User: The target is lysozyme from Budviciaceae.

Target sequence: MKKLTGSACIITAVLGIFWTLPGADSLRVSDDAIQLIAEFEGCRTNAYQCSAGVWTNGIGHTKGVKRGDSATTDKIARFLIEDITDAERCVMAKLNGANMPQSVLDASASLVLNVGCQAATYNRKQKRPTFLATHATQRNWRAMCNEFGGFKYAAGKVSPGLERRRAAETKLCLSGVR

Starting minibinder: MRLVEVSADDYARLKAAFGPYNARFEERDGRYFFDPDFDPRSVTPDNPKIARFFRWFLRYEYPKILERIRRR

Structure prediction before any mutation:
Amino acid sequence: MKKLTGSACIITAVLGIFWTLPGADSLRVSDDAIQLIAEFEGCRTNAYQCSAGVWTNGIGHTKGVKRGDSATTDKIARFLIEDITDAERCVMAKLNGANMPQSVLDASASLVLNVGCQAATYNRKQKRPTFLATHATQRNWRAMCNEFGGFKYAAGKVSPGLERRRAAETKLCLSGVR
Amino acid sequence: MRLVEVSADDYARLKAAFGPYNARFEERDGRYFFDPDFDPRSVTPDNPKIARFFRWFLRYEYPKILERIRRR
Repeated sequence: MKKLTGSACIITAVLGIFWTLPGADSLRVSDDAIQLIAEFEGCRTNAYQCSAGVWTNGIGHTKGVKRGDSATTDKIARFLIEDITDAERCVMAKLNGANMPQSVLDASASLVLNVGCQAATYNRKQKRPTFLATHATQRNWRAMCNEFGGFKYAAGKVSPGLERRRAAETKLCLSGVR
Repeated sequence: MRLVEVSADDYARLKAAFGPYNARFEERDGRYFFDPDFDPRSVTPDNPKIARFFRWFLRYEYPKILERIRRR
């Protein structure tokens, strides 16, 4: 399957605008979470379909994206603020975010941004919360951090790229846990 | 002063951070060059939001760029 070609953007340039925009100061994540995003996300100015066939623009933004959409660096920075805000809302509502060490919050926001709130928090096959969410509810932060590695599958197969990202998120997560 | 070759992507990253300042950049024959002796400690932005971007860049991105230069 060929990727649609389109204009790449440089995440560094987006971040040069990001912190200057309204809403950035309200984010709970630290710069460690921003670094994970910068390390593992791509950046495109023109809409493309991700591996799951979802229309995507900017730095992993999907909300309202259609074939043929494009975005400026400024718009991409605004999308990122919105998407991190939404990820934090999920972490706060479903993963006991108010009680998290900062490193757990940073890693959890990165995971939710990448895999989505439902995937991170609910096991549809087993009809129960994920082990990640269960450990988070119990404040078992070390056990929660060790669940990140389970989110490494794409189309039923282990994705080496997701595996590398989960390892980096796990390392960050554990760095602030006793 | 010595310019070293960098990838097109690293050139764009360096331009995003250091382009408004006195760092030296050169493009010739489709190749990209940067002065790694530029001292980023000399850059002290008055705007704290720009300073936060610069601190992030110097902490996370710039060391990786310097390491890639060293490996060449």

Reply: All structures and outcomes here come from computational predictions of the binding interface, not from measurements.

User: What happens with asparagine in place of the binder's Arg13 and glutamine in place of Lys49?

Reply: The pair ranks worse than the start. Gln49 still rests against target Trp19 and Thr20 but, being uncharged, loses lysine's salt bridge to target Asp25. Asn13 adds hydrogen bonds to target Thr12. The lost bridge may outweigh that gain, though neither mutation is tested alone.

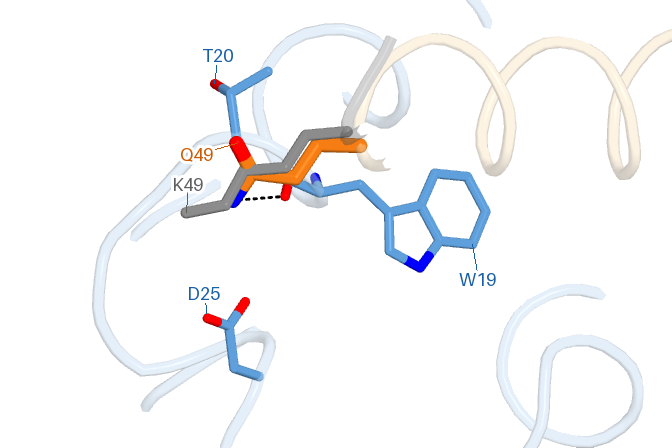
Glutamine (orange) in place of binder Lys49 (gray), with target Trp19, Thr20 and Asp25 (blue). Throughout, dashed lines are the polar contacts of just the one model drawn; only those that persist from model to model count as bonds in the text.

User: What about lysine in place of Arg13 and leucine in place of Pro20?

Reply: Together they are computed to be unfavorable. Lys13 touches target Thr12 as arginine does, and binder position 20, in a loop, makes no lasting target contact either way. The contacts don't explain the decline.

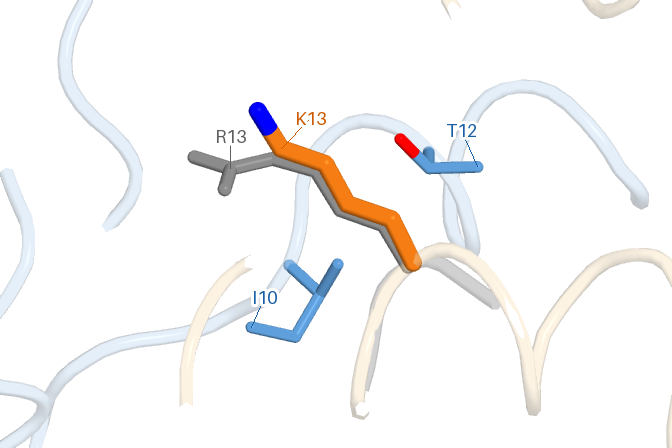
Lysine in place of binder Arg13, with target Ile10 and Thr12.

User: And aspartate in place of Glu61?

Reply: That is predicted to be neutral, so the start remains the working design. Glu61, in the binder's second helix, only grazes target Thr12, while the shorter aspartate hydrogen-bonds to it. Binder Trp56 also gains packing against target Thr12 and Gln35, without an evident net benefit.

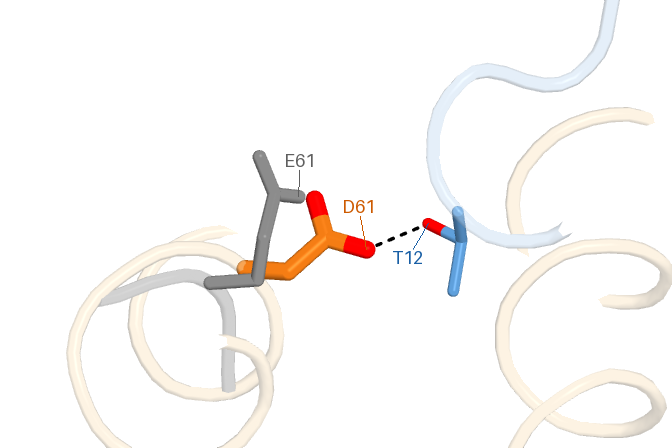
Aspartate in place of binder Glu61, with target Thr12.

User: How does arginine in place of Ala16 fare?

Reply: It is expected to hurt. This first-helix position still meets target Thr12 and Ala13, but binder Ala12 loses target Ile10, while binder Trp56 picks up target Ile11 and Thr12. The longer side chain may shift a close fit that suits alanine.

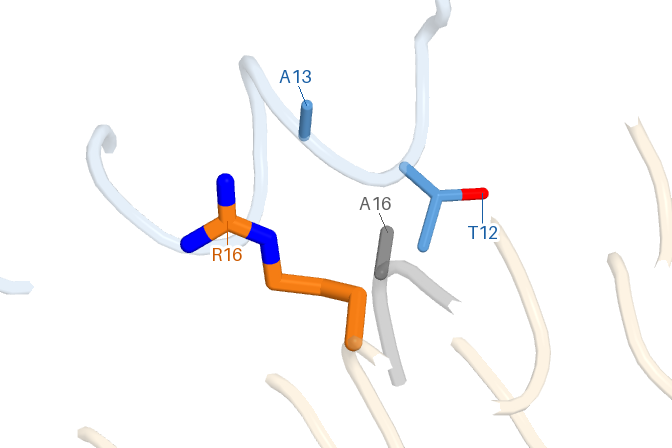
Arginine in place of binder Ala16, with target Thr12 and Ala13.

User: What comes of tryptophan in place of Phe53 and tyrosine in place of Phe57?

Reply: This round ranks far worse. In the working design's second helix, Phe53 lies against target Thr12, Leu15, Gly16 and Trp19, and Phe57 touches that same threonine. The variant cannot be placed reliably on the target. Larger, more polar rings may fit poorly, but their effects aren't separated.

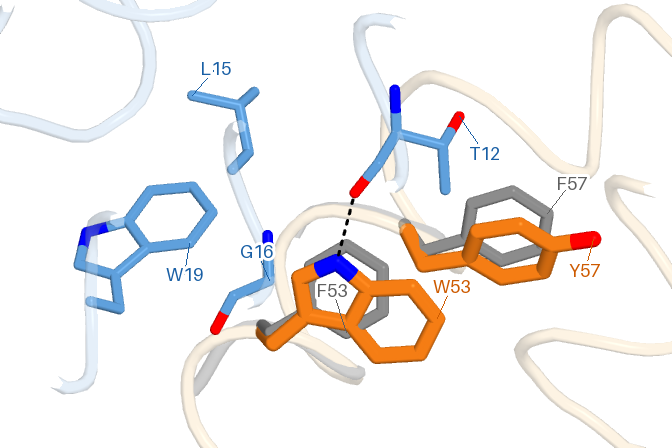
Tryptophan and tyrosine in place of binder Phe53 and Phe57, with target Thr12, Leu15, Gly16 and Trp19.

User: And tyrosine in place of Phe53, on its own?

Reply: It is predicted to be strongly deleterious, leaving no dependable binding arrangement. Phenylalanine covers a largely nonpolar patch where target Gly16, lacking a side chain, allows a close approach. Tyrosine's added hydroxyl plausibly finds too little room or no hydrogen-bond partner there.

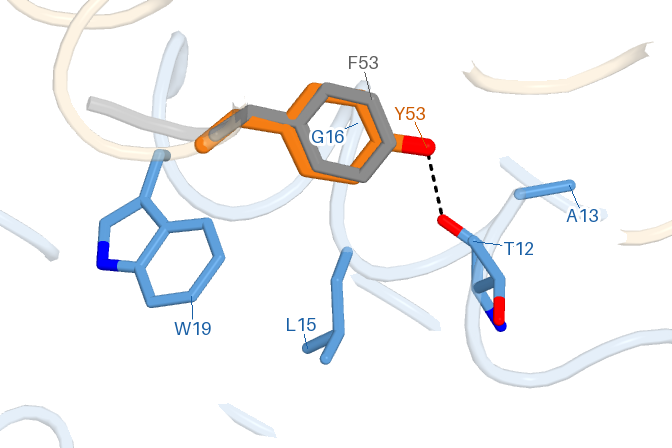
Tyrosine in place of binder Phe53, with target Thr12, Ala13, Leu15, Gly16 and Trp19.

User: What about leucine in place of Tyr60 and lysine in place of Glu61?

Reply: These are computed to be highly unfavorable. Binder Tyr60 normally leans on target Asp31 and Gln35 and hydrogen-bonds to target Asp32. Leucine cannot make that bond, and lysine reverses the neighboring charge. Either could matter, and the variant's placement is too uncertain to read new contacts.

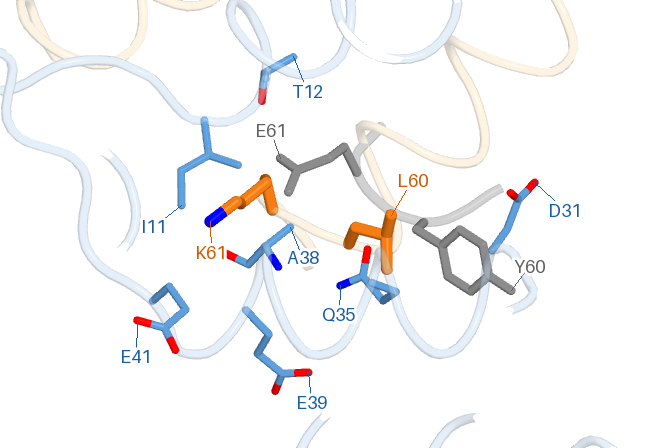
Leucine and lysine in place of binder Tyr60 and Glu61, overlaid on the earlier design's pose, with target residues including Thr12, Asp31 and Gln35.

User: How about leucine in place of Phe53 and valine in place of Trp56?

Reply: The combination ranks far worse, with no trustworthy model of the complex. Binder Trp56 ordinarily contacts target Leu15, Trp19 and Ala38 and hydrogen-bonds to target Gln35, extending the patch that binder Phe53 covers. Shrinking both aromatics probably leaves this surface poorly filled.

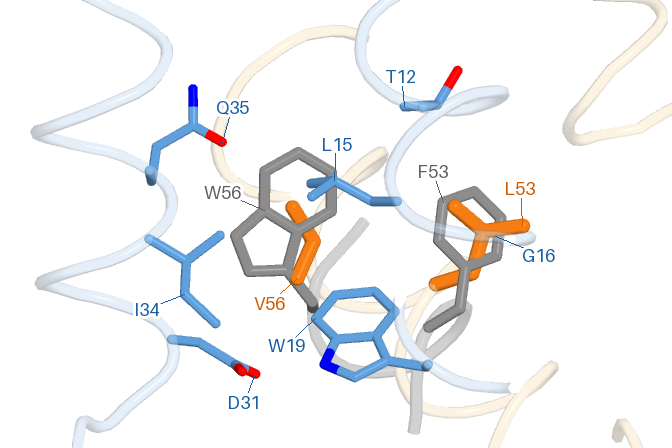
Leucine and valine in place of binder Phe53 and Trp56, with target residues including Leu15, Trp19 and Gln35.

User: What do alanine in place of Arg13 and leucine in place of Glu61 do?

Reply: They are expected to hurt badly. Both original side chains lie near target Thr12, the glutamate only brushing it, and the variant has no reliable docked position. Those modest contacts don't account for so large a drop.

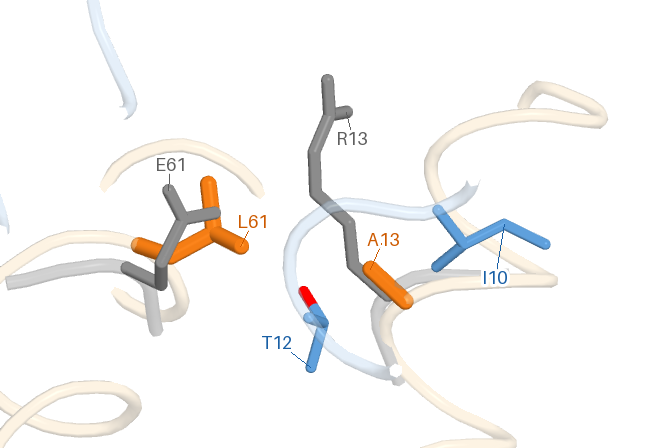
Alanine and leucine in place of binder Arg13 and Glu61, with target Ile10 and Thr12.

User: And methionine in place of Arg52?

Reply: The mutation is predicted to be deleterious. Methionine preserves this second-helix position's packing against target Trp19 but gives up the salt bridge to target Asp31. Binder Arg55 pairs with that aspartate instead, apparently without fully compensating.

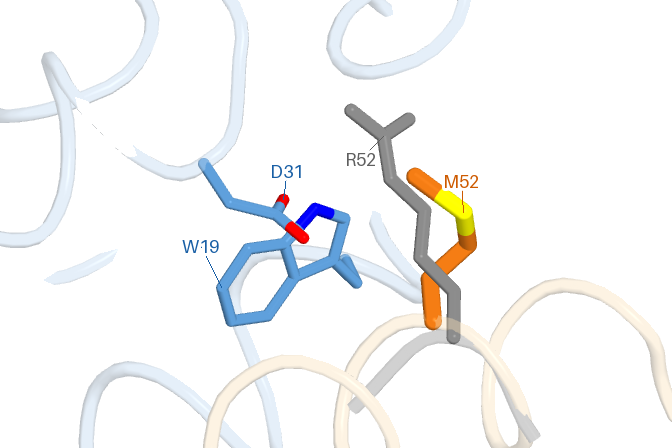
Methionine in place of binder Arg52, with target Trp19 and Asp31.

User: What about isoleucine in place of Arg52?

Reply: It ranks worse. Contact with target Trp19 survives, but target Asp31 loses both the salt bridge and its packing with binder Tyr60. The two replacements suggest that hydrophobic contact alone cannot stand in for arginine's charge and reach.

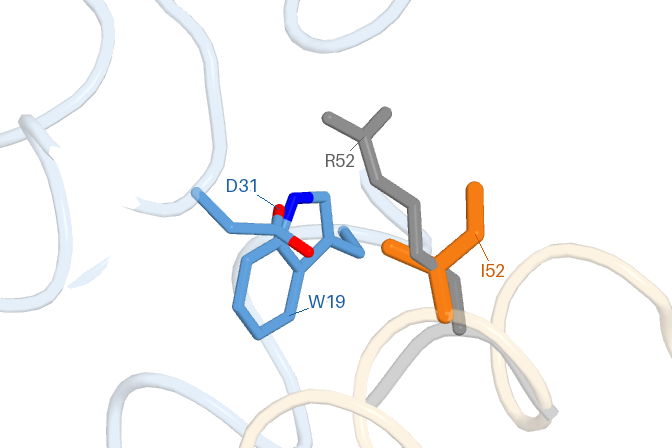
Isoleucine in place of binder Arg52, with target Trp19 and Asp31.

User: How does valine in place of Phe57 fare?

Reply: It is computed to be favorable and joins the working design. Valine gives up the ring's steady contact with target Thr12, and binder Glu61 settles against that threonine. Binder Trp56 trades its hydrogen bond to target Gln35 for packing. The smaller side chain may let its neighbors seat better.

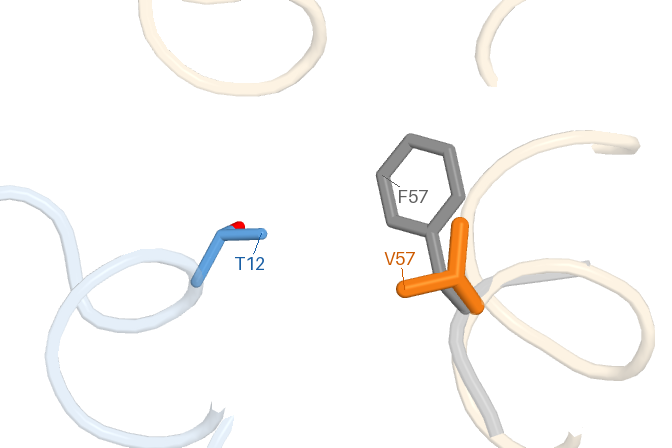
Valine in place of binder Phe57, with target Thr12.

User: What happens with tryptophan in place of Ala12 and serine in place of Lys64?

Reply: Against the Val57 working design, this ranks far worse. Trp12 touches target Ile10 just as alanine does, while Ser64 loses the salt bridge to target Glu39. The missing charge pair, the added bulk or both could be responsible.

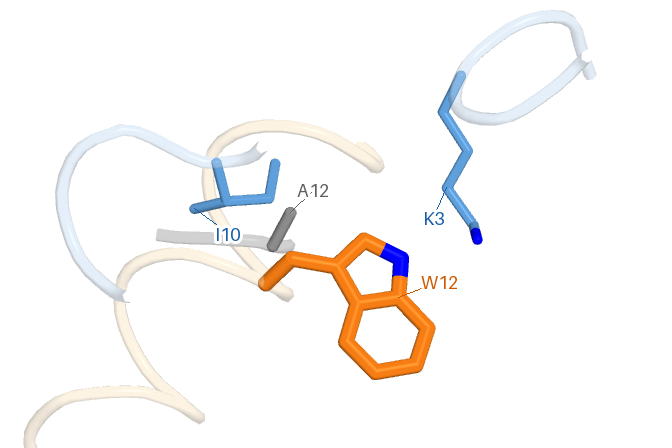
Tryptophan in place of binder Ala12, with target Lys3 and Ile10.

User: And valine in place of Pro36 with glutamine in place of Arg72?

Reply: The pair is predicted to be beneficial, and both mutations are carried forward. Neither loop position has a persistent target contact before or after, and binder Trp56 loses its packing against target Gln35. The contacts offer no clear reason for the gain.

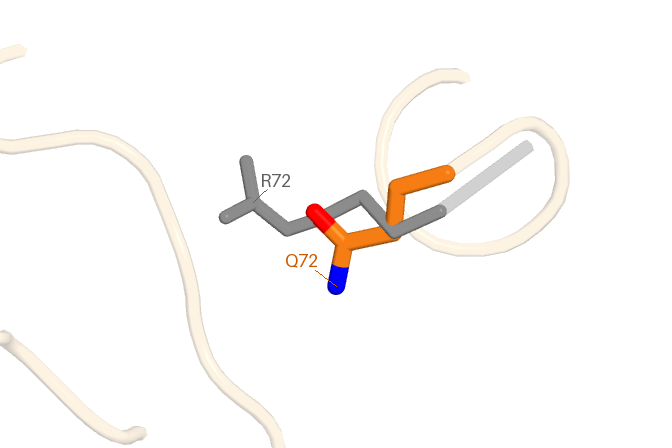
Glutamine in place of binder Arg72, with no target residue near enough to draw.

User: What about alanine in place of Arg71?

Reply: It ranks about the same, so the working design keeps arginine. Neither side chain engages the target steadily from this spot late in the second helix, which fits the neutral result.

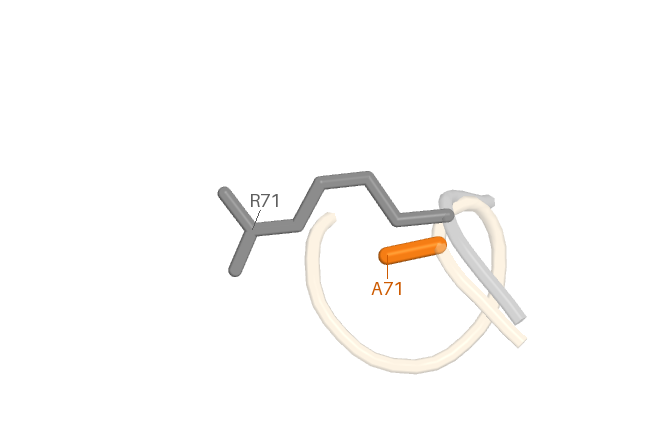
Alanine in place of binder Arg71, with no target residue close enough to show.

User: How do valine in place of Ala16 and glutamine in place of Ile50 fare?

Reply: They are computed to be unfavorable. Val16 keeps alanine's contacts with target Thr12 and Ala13, binder position 50 goes from skimming target Thr20 to skimming target Gly16, and binder Trp56 loses target Ala38. Extra bulk at 16 or new polarity at 50 may disturb the fit.

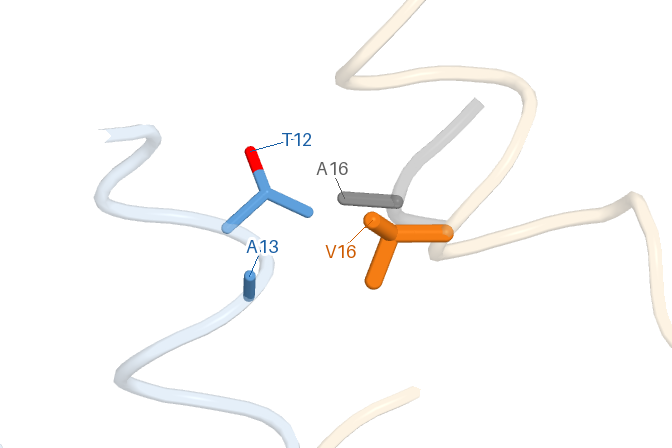
Valine in place of binder Ala16, with target Thr12 and Ala13.

User: Which design ranks best overall?

Reply: The one with valine in place of Pro36, valine in place of Phe57 and glutamine in place of Arg72. It ranks far better than the start, and its interface is predicted with confidence.

Final sequence: MRLVEVSADDYARLKAAFGPYNARFEERDGRYFFDVDFDPRSVTPDNPKIARFFRWVLRYEYPKILERIRRQ

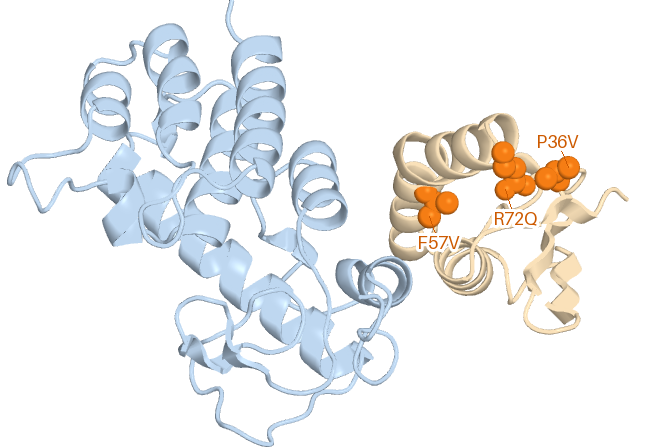
The final complex, with the target pale blue, the binder pale orange and side chains that differ from the start as orange spheres.

User: What does this target want from a binder?

Reply: The predictions favor an aromatic center ringed by charge pairs. Binder Phe53 and Trp56 cover the surface around target Leu15 and Trp19, and the tryptophan again hydrogen-bonds to target Gln35 in the final model. Binder Lys49, Arg52, Arg59 and Lys64 pair with target Asp25, Asp31, Asp32 and Glu39, respectively. Binder Tyr60 and Glu61 add hydrogen bonds to target Asp32 and Thr12.

Near target Thr12, the models prefer compact binder side chains: alanine at 16 and valine at 57. Binder Val36 and Gln72 are favored as a pair, for unclear reasons.

The predictions argue against tyrosine at binder position 53, arginine at 16 and hydrophobic replacements for Arg52. Keeping binder Ala12, Arg13, Lys49, Trp56, Tyr60 and Lys64 also looks prudent, though that evidence comes only from paired mutations.